The target is a HEPN domain-containing protein from Archaea.

Target sequence: MRLNVAPDNEKAKALVTIAKITLERLHESNVKKYPSNALIDYYDSIHKFLDAITCIEGIKIRGDGAHQQLIEYVCTEHLSDKEKIFLQDMREYRNRIYYEGFIIDFEYITSNSAYIEKIIKILTTTIERKIKGQNEKID

Starting binder sequence: SNKRYIKFLRSLRSNLKKYRSDGDGDDEDLSDLMSAAKSYAYWFLRRAGDSDDEEFKQTVRELLEFLS

Computed backbone of the complex, before any changes:
Amino acid sequence: MRLNVAPDNEKAKALVTIAKITLERLHESNVKKYPSNALIDYYDSIHKFLDAITCIEGIKIRGDGAHQQLIEYVCTEHLSDKEKIFLQDMREYRNRIYYEGFIIDFEYITSNSAYIEKIIKILTTTIERKIKGQNEKID
Amino acid sequence: SNKRYIKFLRSLRSNLKKYRSDGDGDDEDLSDLMSAAKSYAYWFLRRAGDSDDEEFKQTVRELLEFLS
Repeated sequence: MRLNVAPDNEKAKALVTIAKITLERLHESNVKKYPSNALIDYYDSIHKFLDAITCIEGIKIRGDGAHQQLIEYVCTEHLSDKEKIFLQDMREYRNRIYYEGFIIDFEYITSNSAYIEKIIKILTTTIERKIKGQNEKID
Repeated sequence: SNKRYIKFLRSLRSNLKKYRSDGDGDDEDLSDLMSAAKSYAYWFLRRAGDSDDEEFKQTVRELLEFLS
């Protein structure tokens, strides 16, 4: 369910900071030994960056399928169909790890880490630009 | 290094404090963020246990105190 709410830059900043801490933990981890944890940390960080964008825009997505709808919305507005498909696949892998005991191969991480980091850079840059634009509009 | 972590932890505390002061305090989203922050603070507390960095230890304690 998609709702219009007051924009909240401080909530967005908190989300971004938590996601960056998650990535710091990931970058210090043994990804070869624990590739499923790396996927979870990457996805959880990206999800928080997506949430931060909707917080800045004054949009809240709730209820069943909210993760899927959040990816759909943000990729349509700020990325492309390629990122949309990739992130929906990541969400499905994360769910299988979490609920089904699926073990992802280290090769998934090594094959995709550069692309994941590119997506993260685009999202963090978008967030920074939106906060700067909001501040200029308000003052 | 620990200086980067100190910066992240202080920013987190500051951003959550500002977000909380903007709301009425029973916000479900605030509660979820506070819980996530607490989980990471415990992760850092474990790291701080073997550290000689008193600023890092104090920063972790300050965040946990804020989150309690």

Every structure and outcome here is a model's prediction, and none has been tested at the bench.

## Step 1: Position 27

D27->R: binding is predicted to deteriorate versus the template, our best design so far, which for now is the starting binder. D27, in the binder's second helix, makes no lasting contact with the target, yet with arginine there the complex cannot be modelled reliably. The charge reversal may matter, but the contacts offer no explanation. We keep D27.

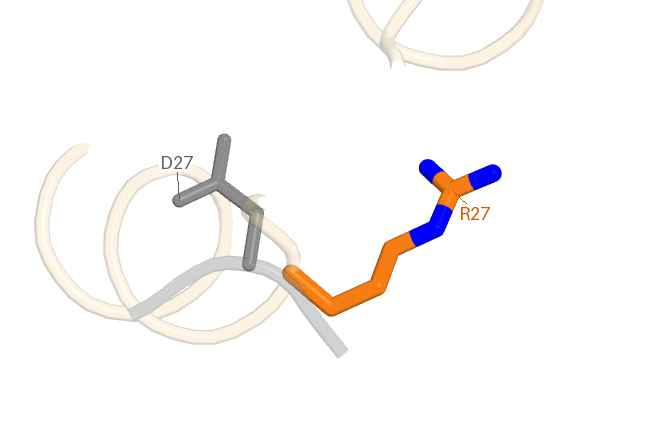
The D27->R site, with no target residue near enough to draw; close-ups show the old side chain in gray, the new in orange and target residues in blue. In every panel, a dashed line is a polar contact in that particular model; a bond that most other predictions lack is treated as absent in the text.

## Step 2: Positions 8, 17 and 40

The predicted effect of F8->L + K17->E + Y40->A on binding, judged against the template, is a large improvement. In the first helix, leucine 8 covers the target's K20, I21 and E24, as phenylalanine did, while position 17 stays out of contact. In the second, Y40 lay across the target's I18, I21, T22 and R25 and hydrogen-bonded to T22; alanine only grazes that patch.

Meanwhile, the binder's L12 gains the target's I21, and A37 gains I18. Perhaps shedding bulk lets the helices settle closer, though we cannot credit any single edit. All three enter the template.

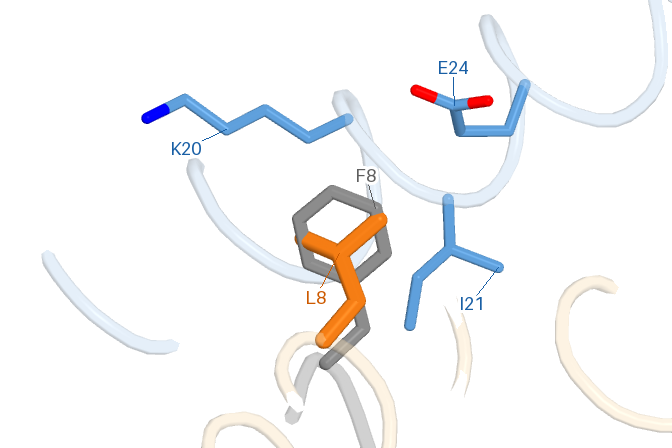
F8->L beside the target's K20, I21 and E24.

## Step 3: Positions 4, 29 and 40

The R4->H + D29->Q + A40->M mutant should bind the target far less avidly than the template. No trustworthy complex emerges, so we can only consider what is given up. R4 formed a salt bridge with the target's E24, and D29 with its K11 and K60; histidine and glutamine are poor replacements for those charges. Methionine also puts bulk back at position 40. Any of these could contribute, and we keep none.

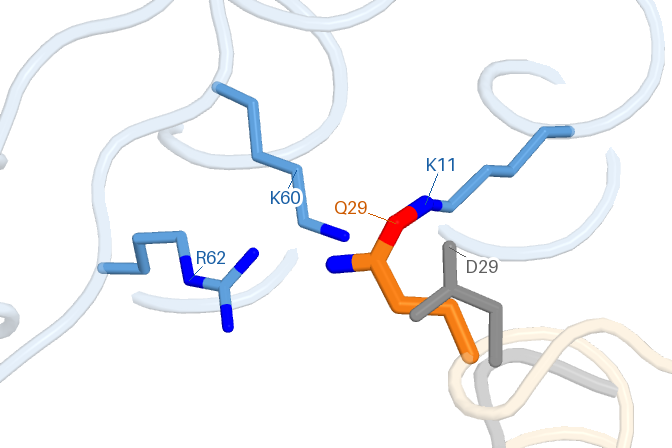
D29->Q with the target's K11, K60 and R62.

## Step 4: Position 37

A37->L in the binder, when compared with the template, produces much looser predicted binding. Alanine sits snugly against the target's I18, whereas the larger leucine makes only glancing contact. Over in the first helix, the binder's N15 loses its hydrogen bond to the backbone of the target's K13. I infer that leucine has too little room and shifts the binder. Alanine stays.

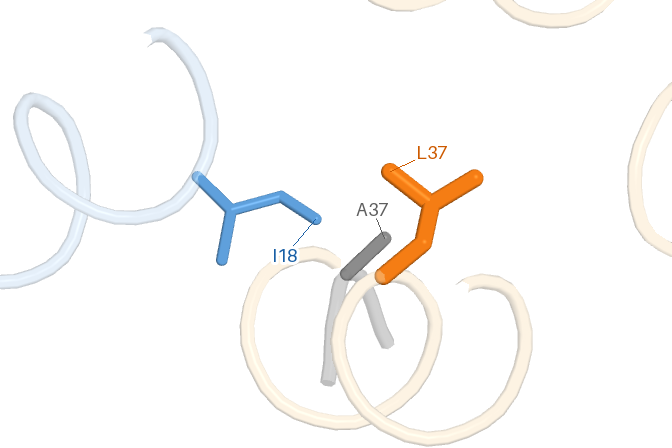
A37->L next to the target's I18.

## Step 5: Position 4

R4->T: computed binding weakens relative to the template. Near the start of the binder's first helix, arginine lies along the target's E24 and pairs with its negative charge. Threonine, short and neutral, hardly reaches E24, and the salt bridge disappears. This position seems to need reach and positive charge, so we retain R4.

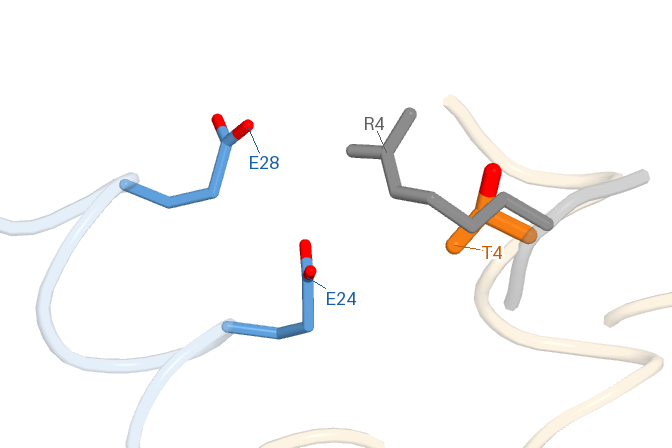
R4->T with the target's E24 and E28.

## Step 6: Position 16

The effect of L16->A on modelled binding, judged against the template, is a large reduction. Both leucine and alanine merely brush the target's A14, so the contacts do not account for it. Leucine might support the binder's own core, holding the first helix in place, but that is conjecture. L16 remains.

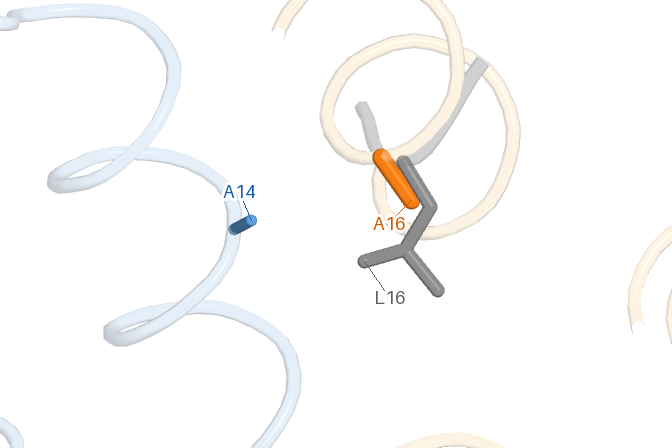
L16->A near the target's A14.

## Step 7: Position 19

The Y19->Q mutant is expected to bind less avidly than the template. The binder's tyrosine rests against the target's D8, E10 and K11. Glutamine keeps contact with E10 and K11 and hydrogen-bonds to D8, while the binder's N15 loses its hydrogen bond to the target's T17. Apparently a new polar bond does not make up for the ring's broad surface. We keep the tyrosine.

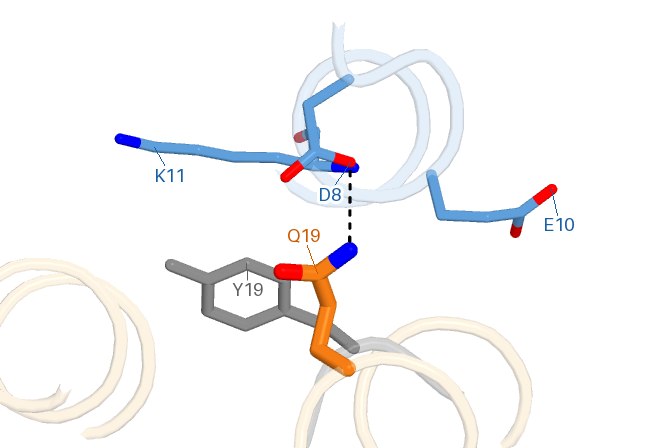
Y19->Q among the target's D8, E10 and K11.

## Step 8: Positions 5, 19 and 43

Y5->L + Y19->Q + W43->D in the binder produces looser predicted binding than the template's. Leucine 5 still meets the target's E24 but cannot make tyrosine's hydrogen bond to E28. Glutamine 19 now only skims the target's D8, E10 and K11. Aspartate 43 forms a salt bridge with the target's R25 but gives up tryptophan's contact with E28, and the binder's F44 picks up E24 and R25.

Y19->Q was unfavorable alone and may explain the loss, which leaves the other edits unjudged. The template is unchanged.

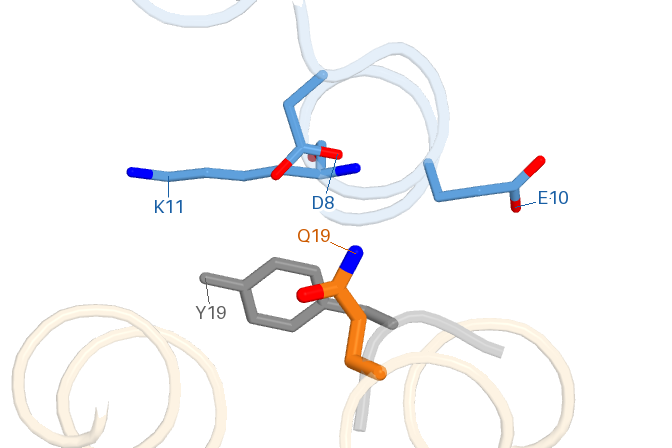
Y19->Q in the triple mutant, with the target's D8, E10 and K11.

## Step 9: Position 18

K18->R: predicted binding holds steady versus the template. In the binder's first helix, either long, positive side chain leans on the target's E10. Arginine also comes near the target's K13, a like charge, at no evident net cost. With nothing gained, we stay with lysine.

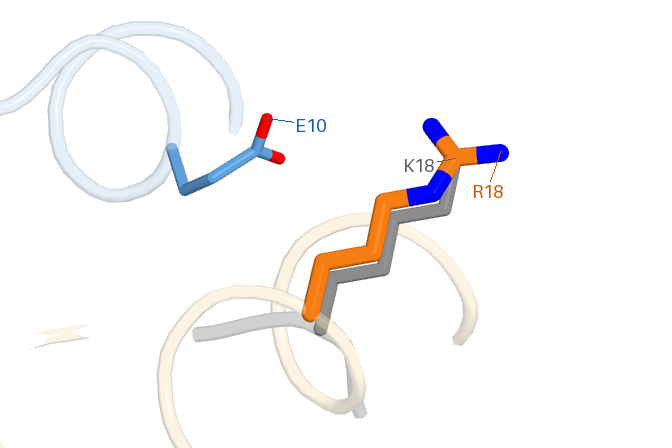
K18->R beside the target's E10.

## Step 10: Position 15

The computed effect of N15->L on binding, relative to the template, is an improvement. Asparagine touched the target's K13 and A14 and hydrogen-bonded to T17 and the K13 backbone. Leucine keeps just the contact with K13. Elsewhere, the binder's Y19 gains a hydrogen bond to the target's D8, its D29 approaches that same negative residue, and its K18 slips off the target's E10.

Why might losing hydrogen bonds help? Polar groups must shed water to form them, so their net value can be small, while leucine suits lysine's hydrocarbon stem and favors a helix more than asparagine does. The edit joins the template.

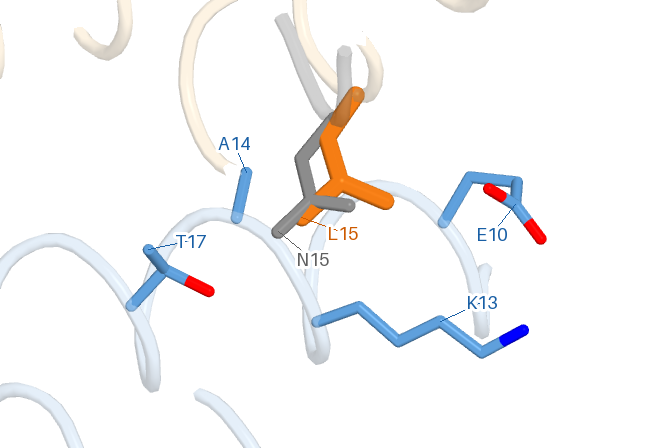
N15->L with the target's E10, K13, A14 and T17.

## Step 11: Position 12

The L12->F mutant should bind much less avidly than the template. Both side chains meet the target's T17, I18 and I21, at the center of the interface, but the surroundings change. The binder's A40 and W43 gain contacts with the target's I21 and E24, respectively, while L8 loses K20 and Y19 loses D8, hydrogen bond included. The ring probably displaces the first helix from a fit that suits leucine. We keep L12.

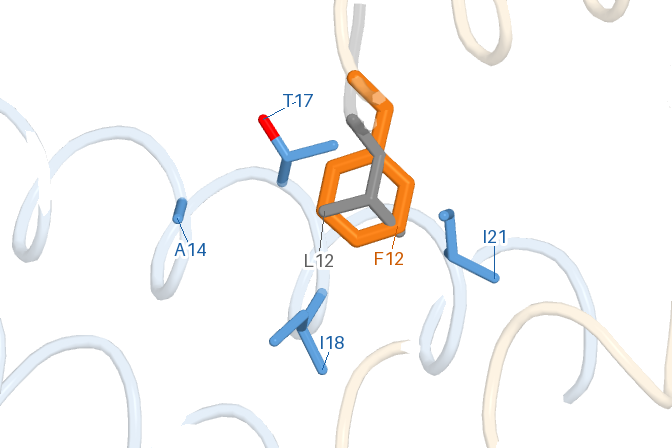
L12->F against the target's A14, T17, I18 and I21.

## Step 12: Position 33

L33->Q in the binder, when compared with the template, produces far looser predicted binding. From the second helix, leucine nestles against the target's K11, A14 and L15, a largely hydrocarbon surface. With glutamine, the model finds no dependable arrangement of the pair. Burying a polar amide here is probably costly, and leucine stays.

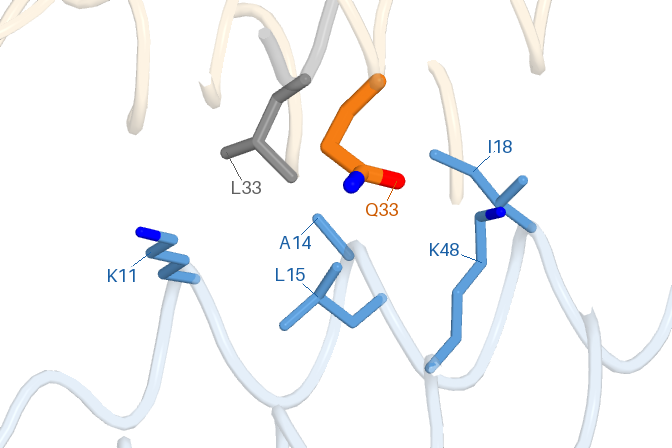
L33->Q with the target's K11, A14, L15, I18 and K48.

## Step 13: Position 5

Y5->L: modelled binding improves over the template. Leucine holds on to the target's E24 and gives up tyrosine's contact and hydrogen bond with E28. The binder's second helix then engages more fully: the S39 backbone hydrogen-bonds to the target's R25, F44 meets E24, and R47 lies against E28. Removing the ring may make room for this.

We saw this edit in the unfavorable combination of step 8, where its companions may have masked a benefit. Now we carry it forward.

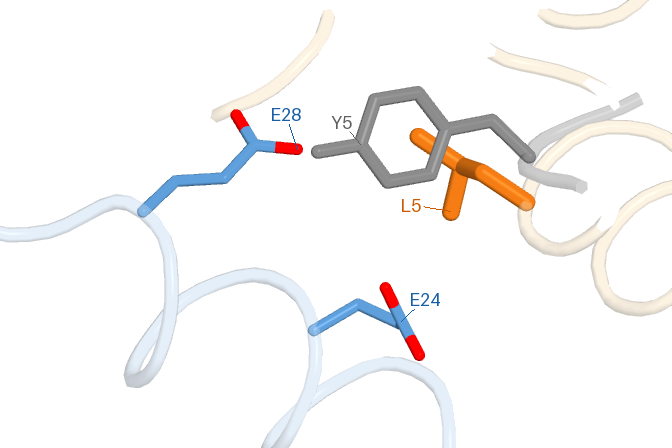
Y5->L beside the target's E24 and E28.

## Step 14: Position 9

The effect of L9->I on predicted binding, judged against the template, is a reduction. The binder's leucine sits firmly on the target's I21, which isoleucine scarcely reaches. The binder's L5 gains I21 and L12 gains the target's A14, but R47 loses its close fit against E28. These side chains are isomers, so shape is the likely issue: isoleucine branches nearer the backbone. We retain leucine.

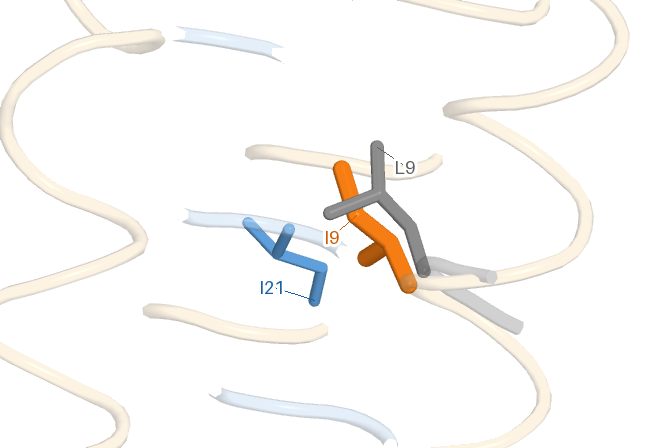
L9->I next to the target's I21.

## Step 15: Positions 8, 18 and 33

The L8->F + K18->E + L33->F mutant should bind far less avidly than the template. There is no reliable complex to inspect. Rings replace leucines that fitted against the target's K20, I21 and E24 at position 8, and its K11, A14 and L15 at position 33. Glutamate 18 also puts a negative charge near the target's E10. Crowding and repulsion are both plausible, but we cannot separate them. All three edits are dropped.

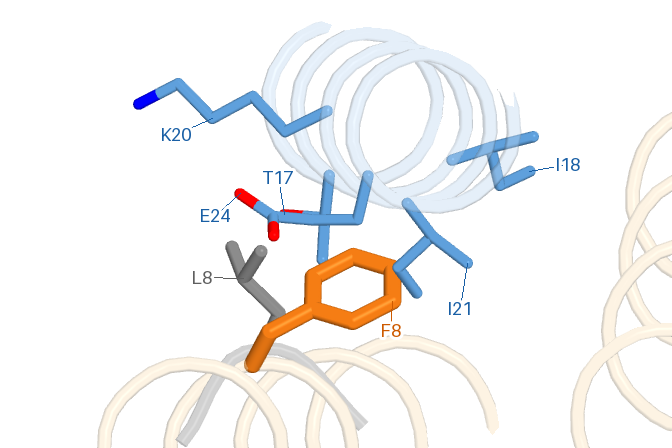
L8->F laid onto the template's pose, with the target's T17, I18, K20, I21 and E24.

## Step 16: Positions 12, 16 and 43

L12->K + L16->I + W43->F in the binder produces much looser computed binding than the template's. Again, the binder's placement is uncertain. Lysine brings a charge to where leucine met the target's T17, I18 and I21. Isoleucine reshapes a residue that just grazed the target's A14, and phenylalanine shrinks the ring that covered its R25 and E28. I suspect the buried charge, although nothing isolates it. We keep the template.

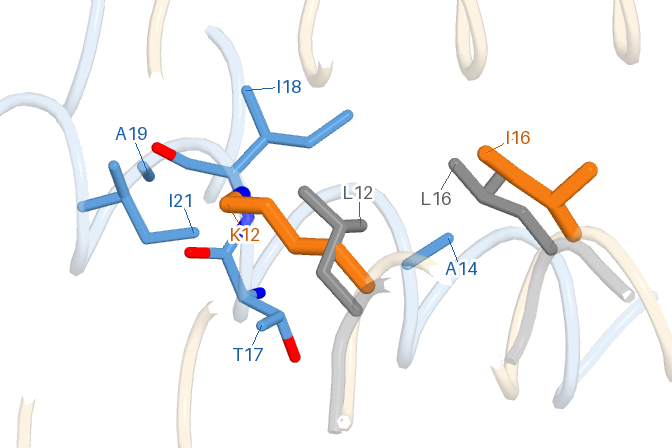
L12->K + L16->I laid onto the template's pose, with the target's A14, T17, I18, A19 and I21.

## Step 17: Position 39

S39->Q: binding is predicted to hold steady versus the template. This second-helix residue hydrogen-bonds to the target's R25 through its backbone, and glutamine does the same. That presumably explains why the side chain makes so little difference. Serine stays.

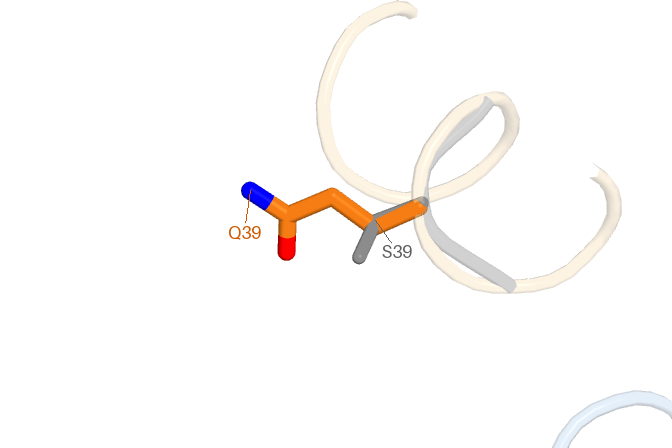
The S39->Q site, with no target residue close enough to draw.

## Step 18: Position 11

The expected effect of S11->E on binding, judged against the template, is neutral. The binder's serine lightly touches the target's T17. Glutamate makes fuller contact, but the binder's neighboring L12 loses its own contact with T17. It looks like an even trade, and we keep serine.

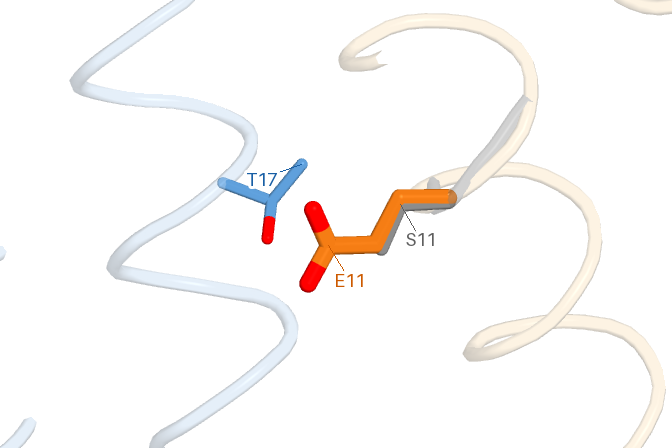
S11->E beside the target's T17.

## Step 19: Position 50

The D50->R mutant should bind the target about as well as the template does. Neither side chain, late in the binder's second helix, has a persistent target contact, which fits the neutral result. Yet the same swap at position 27, also out of contact, was unfavorable, so such sites are not automatically free to vary. D50 remains.

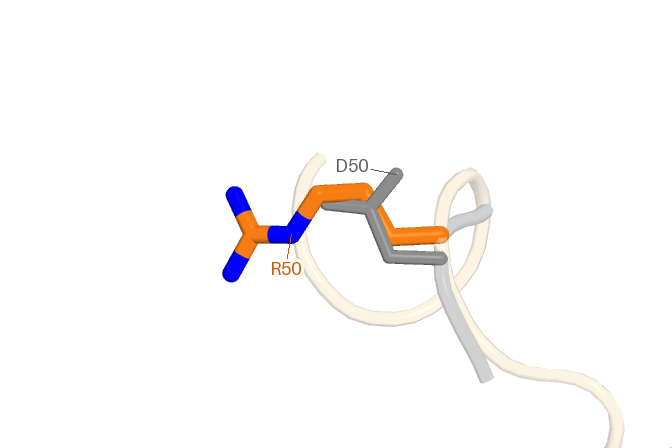
The D50->R site, with no target residue within drawing range.

## What the target wants

Our best design is the template from step 13, carrying Y5->L + F8->L + N15->L + K17->E + Y40->A. It is predicted to bind far better than the starting binder, and its interface is modelled with confidence.

Final binder sequence: SNKRLIKLLRSLRSLLEKYRSDGDGDDEDLSDLMSAAKSAAYWFLRRAGDSDDEEFKQTVRELLEFLS

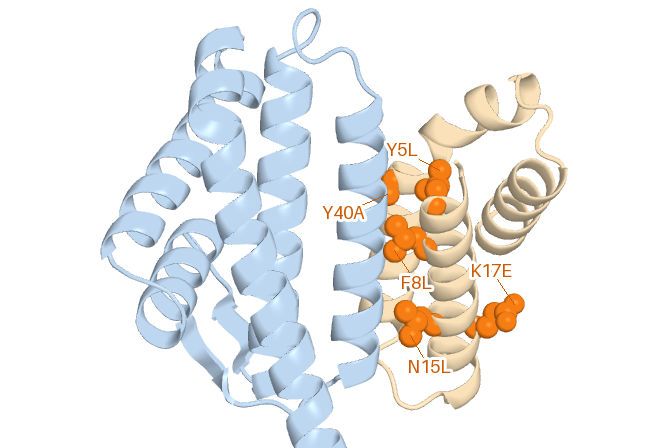
The final complex, with the target in pale blue, the binder in pale orange and side chains that differ from the start as orange spheres.

The predictions favor a close, leucine-rich fit along the target's helix from K11 to E24. Binder leucines 8, 9 and 12 gather around the target's I21, leucine 33 covers its A14 and L15, and leucines 5 and 15 rest against E24 and K13. Leucine 16 is favored too, despite little contact. The binder's alanines 36 and 37 face the target's I18, and small size appears important at 37. Alanine at 40 belongs to the best design, though it was never tested alone.

Around this center, the models favor arginine 4 paired with the target's E24 and tyrosine 19 spanning its D8, E10 and K11. The design also retains salt bridges from D29 to the target's K11 and from R47 to E28, with W43 and F44 against R25, though their separate contributions are unknown.

The predictions argue against extra bulk at binder positions 12 and 37, a polar residue at 33, isoleucine at 9, alanine at 16, arginine at 27, and loss of the charge at 4 or the ring at 19. Above all, they favor side chains that let both helices sit well against the target, even at the price of a hydrogen bond.